Student: The target is a bacterial cytidine deaminase: MELSPQERTQLCQAAKKAAQLAYAPYSKFRVGAAVLGKNKIYEGTNVENASYGLCLCAERSALAYAISQGEREFRAIAVACIDAKDPNNIQLMMPCGACRQWIAELAPNAEIIICGTDHQSFSLEDLLPMAFRLE

The starting nanobody, numbered sequentially like the target, is: QVKLEESGGGLVQAGRSLRLSCAASEHLSSHYATGWFRQAPGKERESVAVIDYEGSSTSYADSVKGRFTISRDNAKKTLYLQMNSLKPEDTAVYYCAALLLARGQYLSWGQGTQVTVSS

The predicted pose of the binder on its target:
């Protein structure tokens, strides 16, 4: 069943709230994610590291938390970049390749919501071809 | 799209110094870290040094600590790598890049500049 507009708004609000807690001393670019499971929302943030290969994106943080809590069904994943200069420039808000692979493994049917001034929704299939077309 | 161009590479004797420059075609967002990376033949590309926008936080690979210094001049849109006490093991193609760590995005990579250190 497709999410209602109210559910999308709630999920994006949760992602924006979570972003306030991000650990981003190097980029100063805070990102939050909210993963909707069967009946519960799981929040996560980006967590940066001085060894840049060890940085963890908000999407993976939230998915890892949900899995660790026993969740196995994922309806949606919302991402909010609260420090973006243009909240409608979705190019900077899109999941990275690593996050797309995690979504493919764990939540292939989830609606992916990019939370700007107006939210935009994507499927995983949209994002895999988009990586080639955006470059 | 921002374009990055490395320069300053070349052939140099071990123990000597070399300074690399990376010019950006436009000013980078303050959210971007910038850095130098290198790739030796048959090896994976590795991070050498990274600096945040304000220049207040730097990170170095263990193999270059104390020998290499990264700096940036935001007014000139230029990133530098001062490489002292060069060793044959430093031989590689050196790349500069701008990174948005929070999203795992690279703005772009330069074409690379070859550094060859002879014994």
């Amino acid at each position: 069943m497709e999410l209602s507009p109210q559910e999308r708004t709630q999920l994006c609000q949760a992602a924006k709230k979570a972003a306030q807690l991000a650990y981003a001393p190097y980029s100063k670019f805070r990102v939050g994610a909210a993963v909707l499971g069967k009946n519960k929302i799981y929040e996560g943030t980006n967590v940066e590291n001085a060894s840049y290969g060890l940085c963890l994106c908000a999407e993976r943080s939230a998915l890892a938390y949900a899995i660790s809590q026993g969740e196995r069904e994922f309806r949606a994943i919302a991402v909010a970049c609260i420090d973006a200069k243009d909240p409608n420039n979705i190019q900077l808000m899109m999941p990275c390749g690593a996050c797309r692979q995690w979504i493919a493994e764990l939540a292939p049917n989830a609606e992916i919501i990019i939370c700007g001034t107006d939210h935009q929704s994507f499927s995983l299939e949209d994002l895999l071809p988009m990586a080639f077309r955006l470059e | 799209q921002v374009k990055l161009e490395e320069s300053g590479g070349g052939l140099v004797q071990a123990g000597r110094s070399l300074r690399l420059s990376c010019a950006a075609s436009e000013h980078l967002s303050s959210h971007y870290a910038t850095g130098w990376f290198r790739q030796a033949p048959g090896k994976e590309r590795e991070s050498v040094a990274v600096i945040d926008y304000e220049g207040s936080s730097t990170s170095y690979a263990d193999s270059v600590k104390g020998r290499f210094t990264i700096s940036r001049d935001n007014a000139k849109k230029t990133l530098y790598l001062q490489m002292n006490s060069l060793k044959p093991e430093d031989t590689a193609v050196y790349y500069c890049a701008a990174l948005l760590l929070a999203r795992g995005q690279y703005l772009s990579w330069g074409q690379g500049t070859q550094v060859t250190v002879s014994s």

Tutor: All structures and binding effects here are predicted, not measured.

Student: Should I expect phenylalanine in place of the binder's Val50, lysine in place of Leu101 and isoleucine in place of Gly104 to boost binding?

Tutor: No, expect a decline. Val50 and Leu101 rest against target Tyr52, and Leu101 also meets target Cys55. Charge or bulk may fit poorly here, but the variant's placement is uncertain.

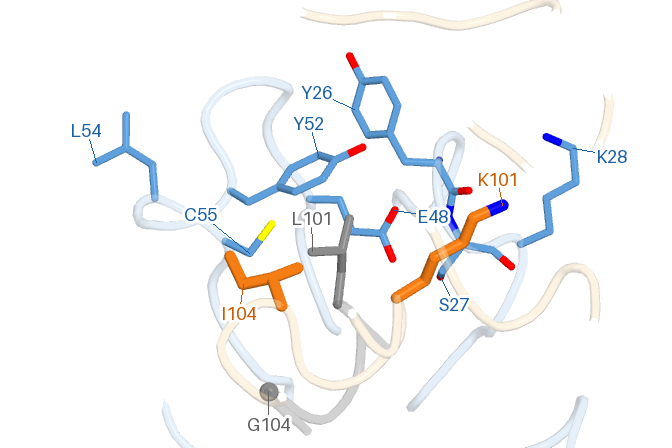
Lys101 and Ile104, overlaid on the parent pose near target Tyr52 and Cys55, with old side chains gray, new ones orange and target residues blue. Throughout, dashed lines are the polar contacts of just the one model drawn; the description keeps to bonds found in a majority of the models.

Student: Do phenylalanine in place of Leu99 and glycine in place of Arg103 improve binding?

Tutor: No, predicted binding worsens, with no reliable pose. Leu99 has no steady contact, but Arg103, in CDR3, forms a salt bridge with target Glu59 and hydrogen bonds to the target backbone at Met93 and Met94. Glycine has no side chain to offer.

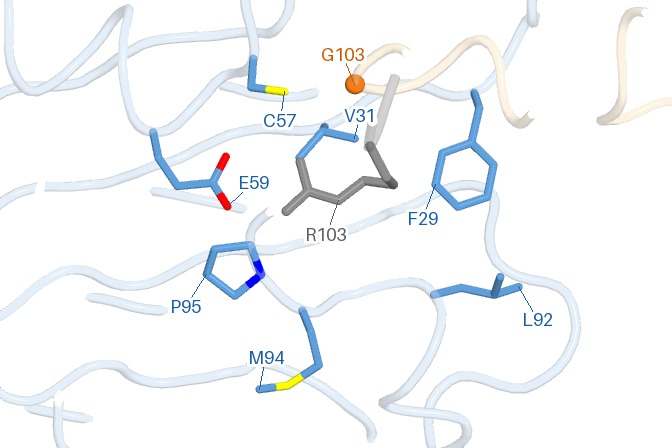
Gly103, overlaid on the parent pose near target Glu59 and Met94.

Student: Is binding lower or higher with threonine in place of Ser30 and glycine in place of Ala102?

Tutor: Lower, in the prediction, and the pose is doubtful. Ser30 only grazes the target, while Ala102 lies against target Phe29. Losing its methyl group may cost contact and loosen CDR3.

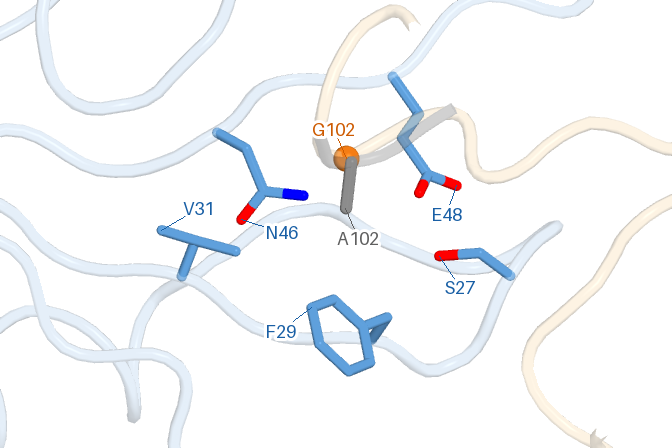
Gly102 near target Phe29 and Glu48.

Student: Would I regret ordering methionine in place of Leu99 and phenylalanine in place of Arg103?

Tutor: Probably; predicted binding falls, without a dependable pose. A ring might mimic arginine's contact with target Phe29 and Val31, but cannot replace its charge.

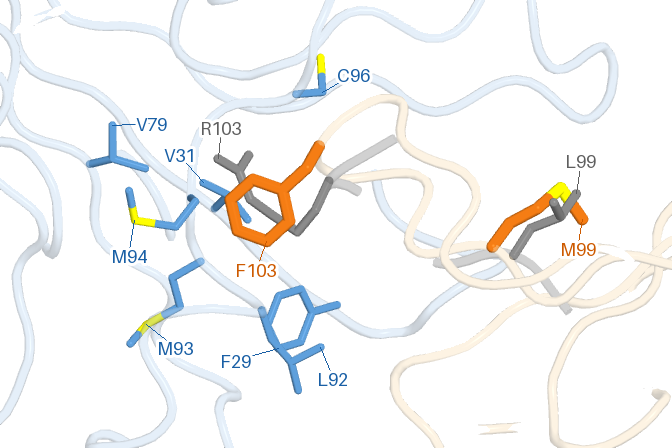
Phe103 and Met99 with target Phe29, Val31 and Met94.

Student: Should isoleucine in place of Ser59 and histidine in place of Arg103 be avoided?

Tutor: Yes, modelled binding drops and placement is again unclear. Isoleucine lacks the hydroxyl that bonds to target Ala50's backbone, and histidine is shorter than arginine and mostly uncharged. Either could matter.

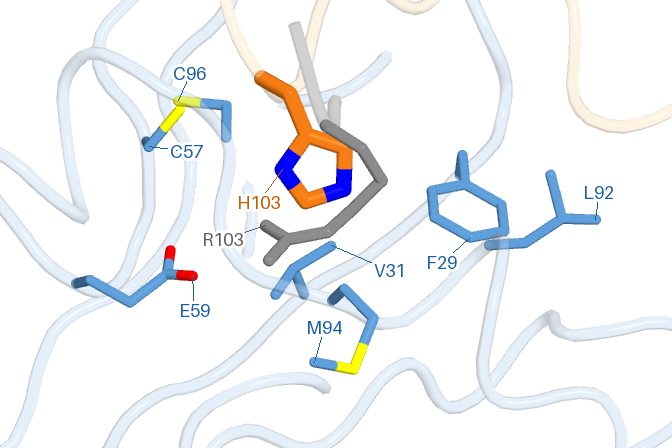
His103 near target Val31 and Glu59.

Student: Do tyrosine in place of Leu99 and serine in place of Ala102 disrupt association?

Tutor: Yes, disruption is predicted, with no trustworthy pose. Alanine may suit target Phe29 better than either serine or glycine, though neither is tested alone. The parent sequence is still the starting one.

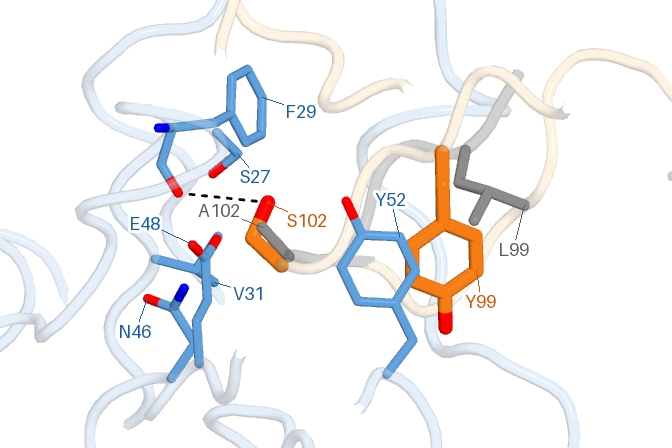
Ser102 and Tyr99 with target Phe29 and Tyr52.

Student: Should I expect a boost from tryptophan in place of Tyr53, aspartate in place of Glu54 and asparagine in place of Gly104?

Tutor: No, expect little change, so the parent stays. Binder positions 53 and 54 make no lasting contact either way. Asn104 settles against target Cys96, which glycine only brushes, without evident benefit.

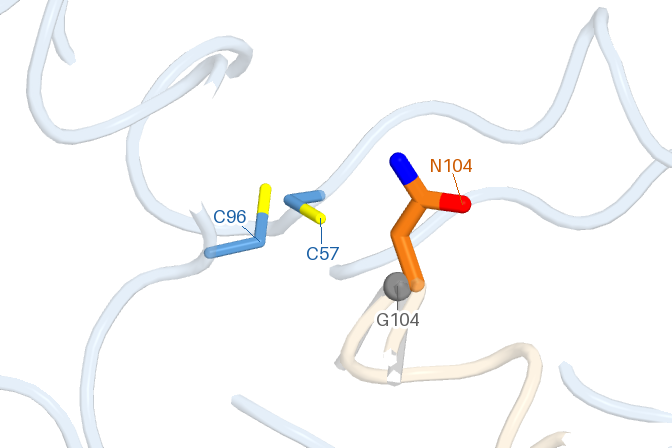
Asn104 beside target Cys57 and Cys96.

Student: Do threonine in place of Gly104 and isoleucine in place of Tyr106 improve binding?

Tutor: Yes, by prediction, and both enter the parent sequence. Thr104 lies against target Cys55 and Cys57 and makes a backbone hydrogen bond to target Tyr52. Ile106 also meets Tyr52, whereas tyrosine had no stable contact. Val50 loses that ring, but Ala102 gains a backbone bond to target Glu48, suggesting a better-seated CDR3.

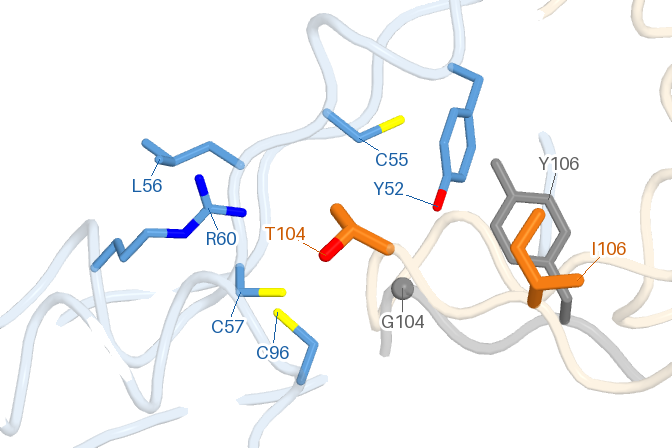
Thr104 and Ile106 with target Tyr52, Cys55 and Cys57.

Student: Is binding lower or higher with phenylalanine in place of both Ser57 and Leu100?

Tutor: Predicted to be higher, so both are kept. In CDR2, Phe57 adds target Pro25 to serine's contact with target Tyr26. Phe100 retains target Phe29 and Leu92 and adds Ser27. The broader rings plausibly cover these loops better, outweighing His31's lost bond to target Lys28.

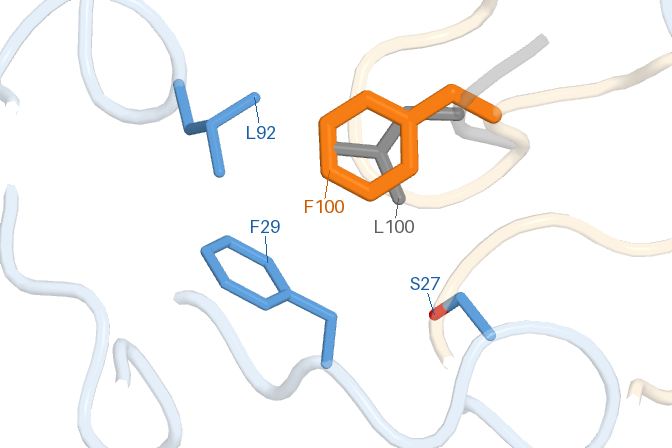
Phe100 with target Ser27, Phe29 and Leu92.

Student: Would I regret tryptophan in place of Phe57 and aspartate in place of Ser59?

Tutor: Not really; predicted binding is about the same, and neither is kept. Trp57 trades target Pro25 for Ala50. Asp59 also touches Ala50 but gives up the hydrogen bond serine now makes to target Tyr26. Gains and losses may cancel.

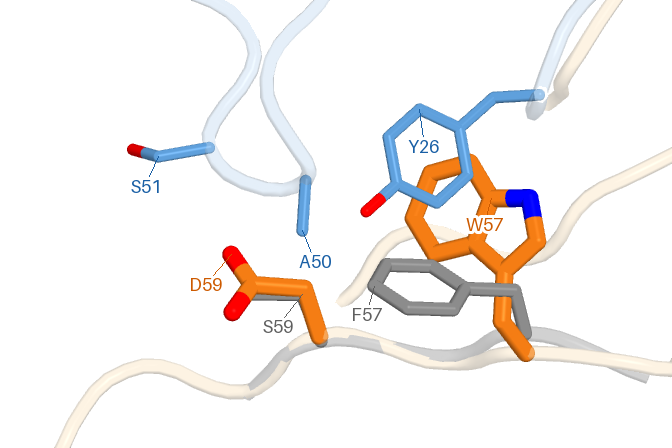
Trp57 and Asp59 near target Tyr26 and Ala50, with the old binder overlaid on the new pose.

Student: Should aspartate in place of Ser56 and glutamine in place of Thr104 be avoided?

Tutor: No, they boost predicted binding and join the parent sequence. Gln104 leaves target Cys57 but keeps Cys55, and hydrogen-bonds to the target's Arg60 and its Tyr52 and Gly53 backbone. Its long amide probably explains the gain, since Asp56, like serine, hardly engages the target.

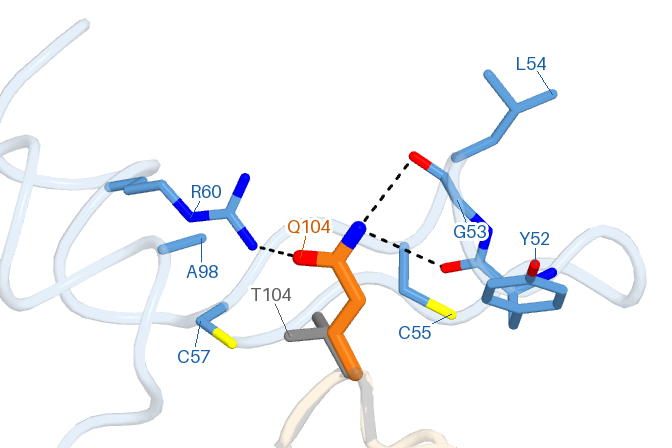
Gln104 with target Tyr52, Gly53, Cys55 and Arg60.

Student: Do arginine in place of Ser30 and tryptophan in place of Phe57 disrupt association?

Tutor: Yes, in the model, so neither is kept. Arg30 only skims target Ser27, and Trp57 again exchanges target Pro25 for Ala50. Binder Ala33, Val50 and Ser59 all lose target Tyr26, which may outweigh Gln104's added contacts.

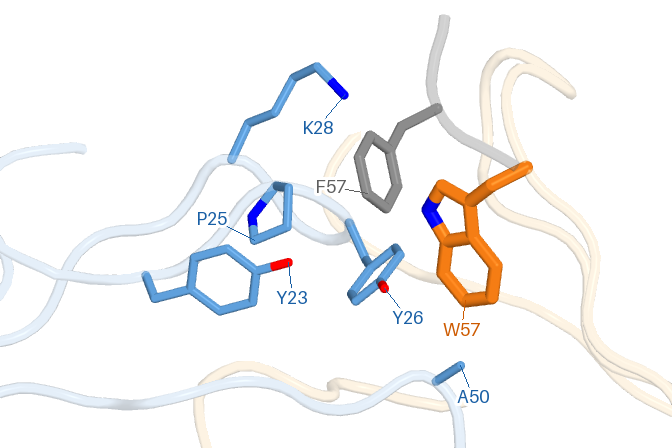
Trp57 near target Pro25, Tyr26 and Ala50.

Student: Should I expect a boost from threonine in place of His31 and tyrosine in place of Ile106?

Tutor: No, expect a steep decline, with no credible pose; the parent stands. His31, in CDR1, bonds to target Ser27's backbone and leans on target Phe29, a reach threonine may lack. Restoring Tyr106 also removes the isoleucine touching target Tyr52, so the blame cannot be assigned.

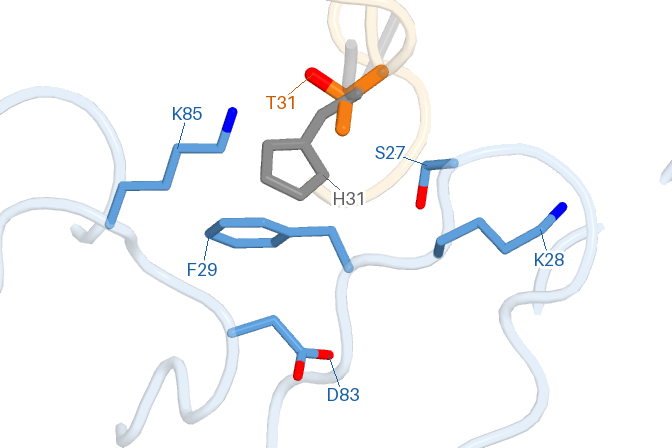
Thr31 near target Ser27, Lys28 and Phe29.

Student: Do phenylalanine in place of Tyr32, glycine in place of Asp52 and tryptophan in place of Phe57 improve binding?

Tutor: Yes, the prediction improves, and all three carry forward. Phe32 presses on target Leu92, which tyrosine scarcely reaches. Binder Asp52's contact with target Tyr26 goes, and its salt bridge with target Lys28 passes to Asp56. Trp57 now both rests on Tyr26 and bonds to its backbone. Perhaps glycine makes room, since trials pairing Trp57 with Asp52 bring no gain.

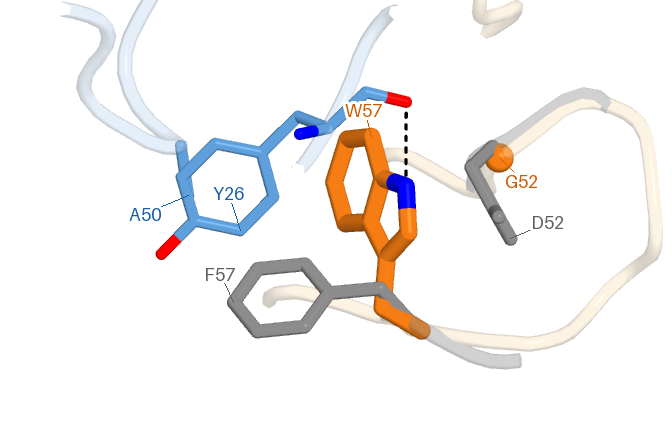
Trp57 and Gly52 near target Tyr26 and Ala50, with the old binder overlaid on the new pose.

Student: Is binding lower or higher with aspartate in place of both Glu54 and Ser59?

Tutor: Neither; it is predicted to be essentially the same, so the parent stays. Binder position 54 remains disengaged. Asp59 and Trp57 gain contact with target Ala50, apparently to little effect.

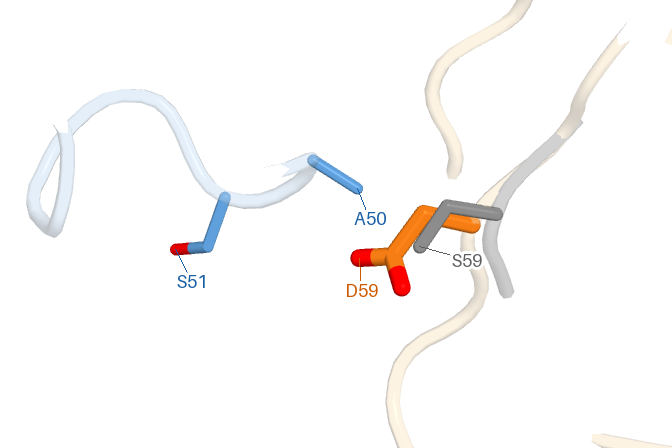
Asp59 beside target Ala50 and Ser51.

Student: Which design is best overall?

Tutor: The one carrying Phe32, Gly52, Asp56, Trp57, Phe100, Gln104 and Ile106. It has a confidently modelled interface and far better predicted binding than the start: QVKLEESGGGLVQAGRSLRLSCAASEHLSSHFATGWFRQAPGKERESVAVIGYEGDWTSYADSVKGRFTISRDNAKKTLYLQMNSLKPEDTAVYYCAALFLARQQILSWGQGTQVTVSS

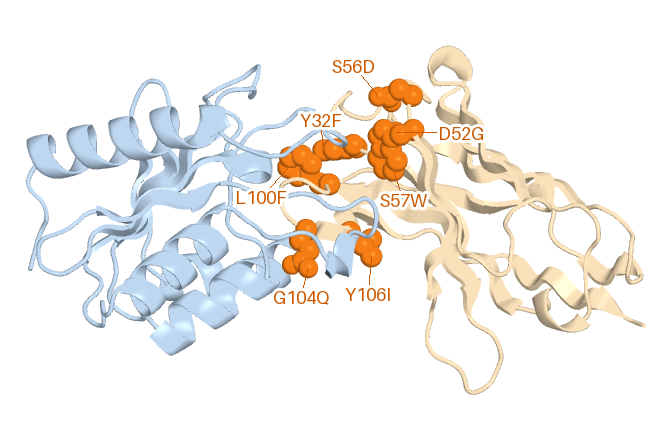
The final complex, with the target pale blue, the binder pale orange and changed side chains as orange spheres.

Student: What does this target want from a binder?

Tutor: The predictions favor a CDR3 with long polar side chains between nonpolar ones: Arg103 for target Glu59 and the Met93 and Met94 backbone, and Gln104 for target Arg60 and the backbone around Tyr52. Beside them, Phe100 and Ala102 meet target Phe29, while Leu101 and Ile106 meet target Tyr52.

Elsewhere they favor His31 for the target's Ser27 and Lys28 backbone, Phe32 for its Leu92, Asp56 for its Lys28 charge, and an aromatic at binder position 57 for its Tyr26, with tryptophan gaining only in the design with Gly52 and Phe32.

They argue against replacing His31, Leu101, Ala102 or Arg103, and show no gain from aspartate at binder positions 54 or 59. Since changes always come in groups, each single-residue preference remains an inference.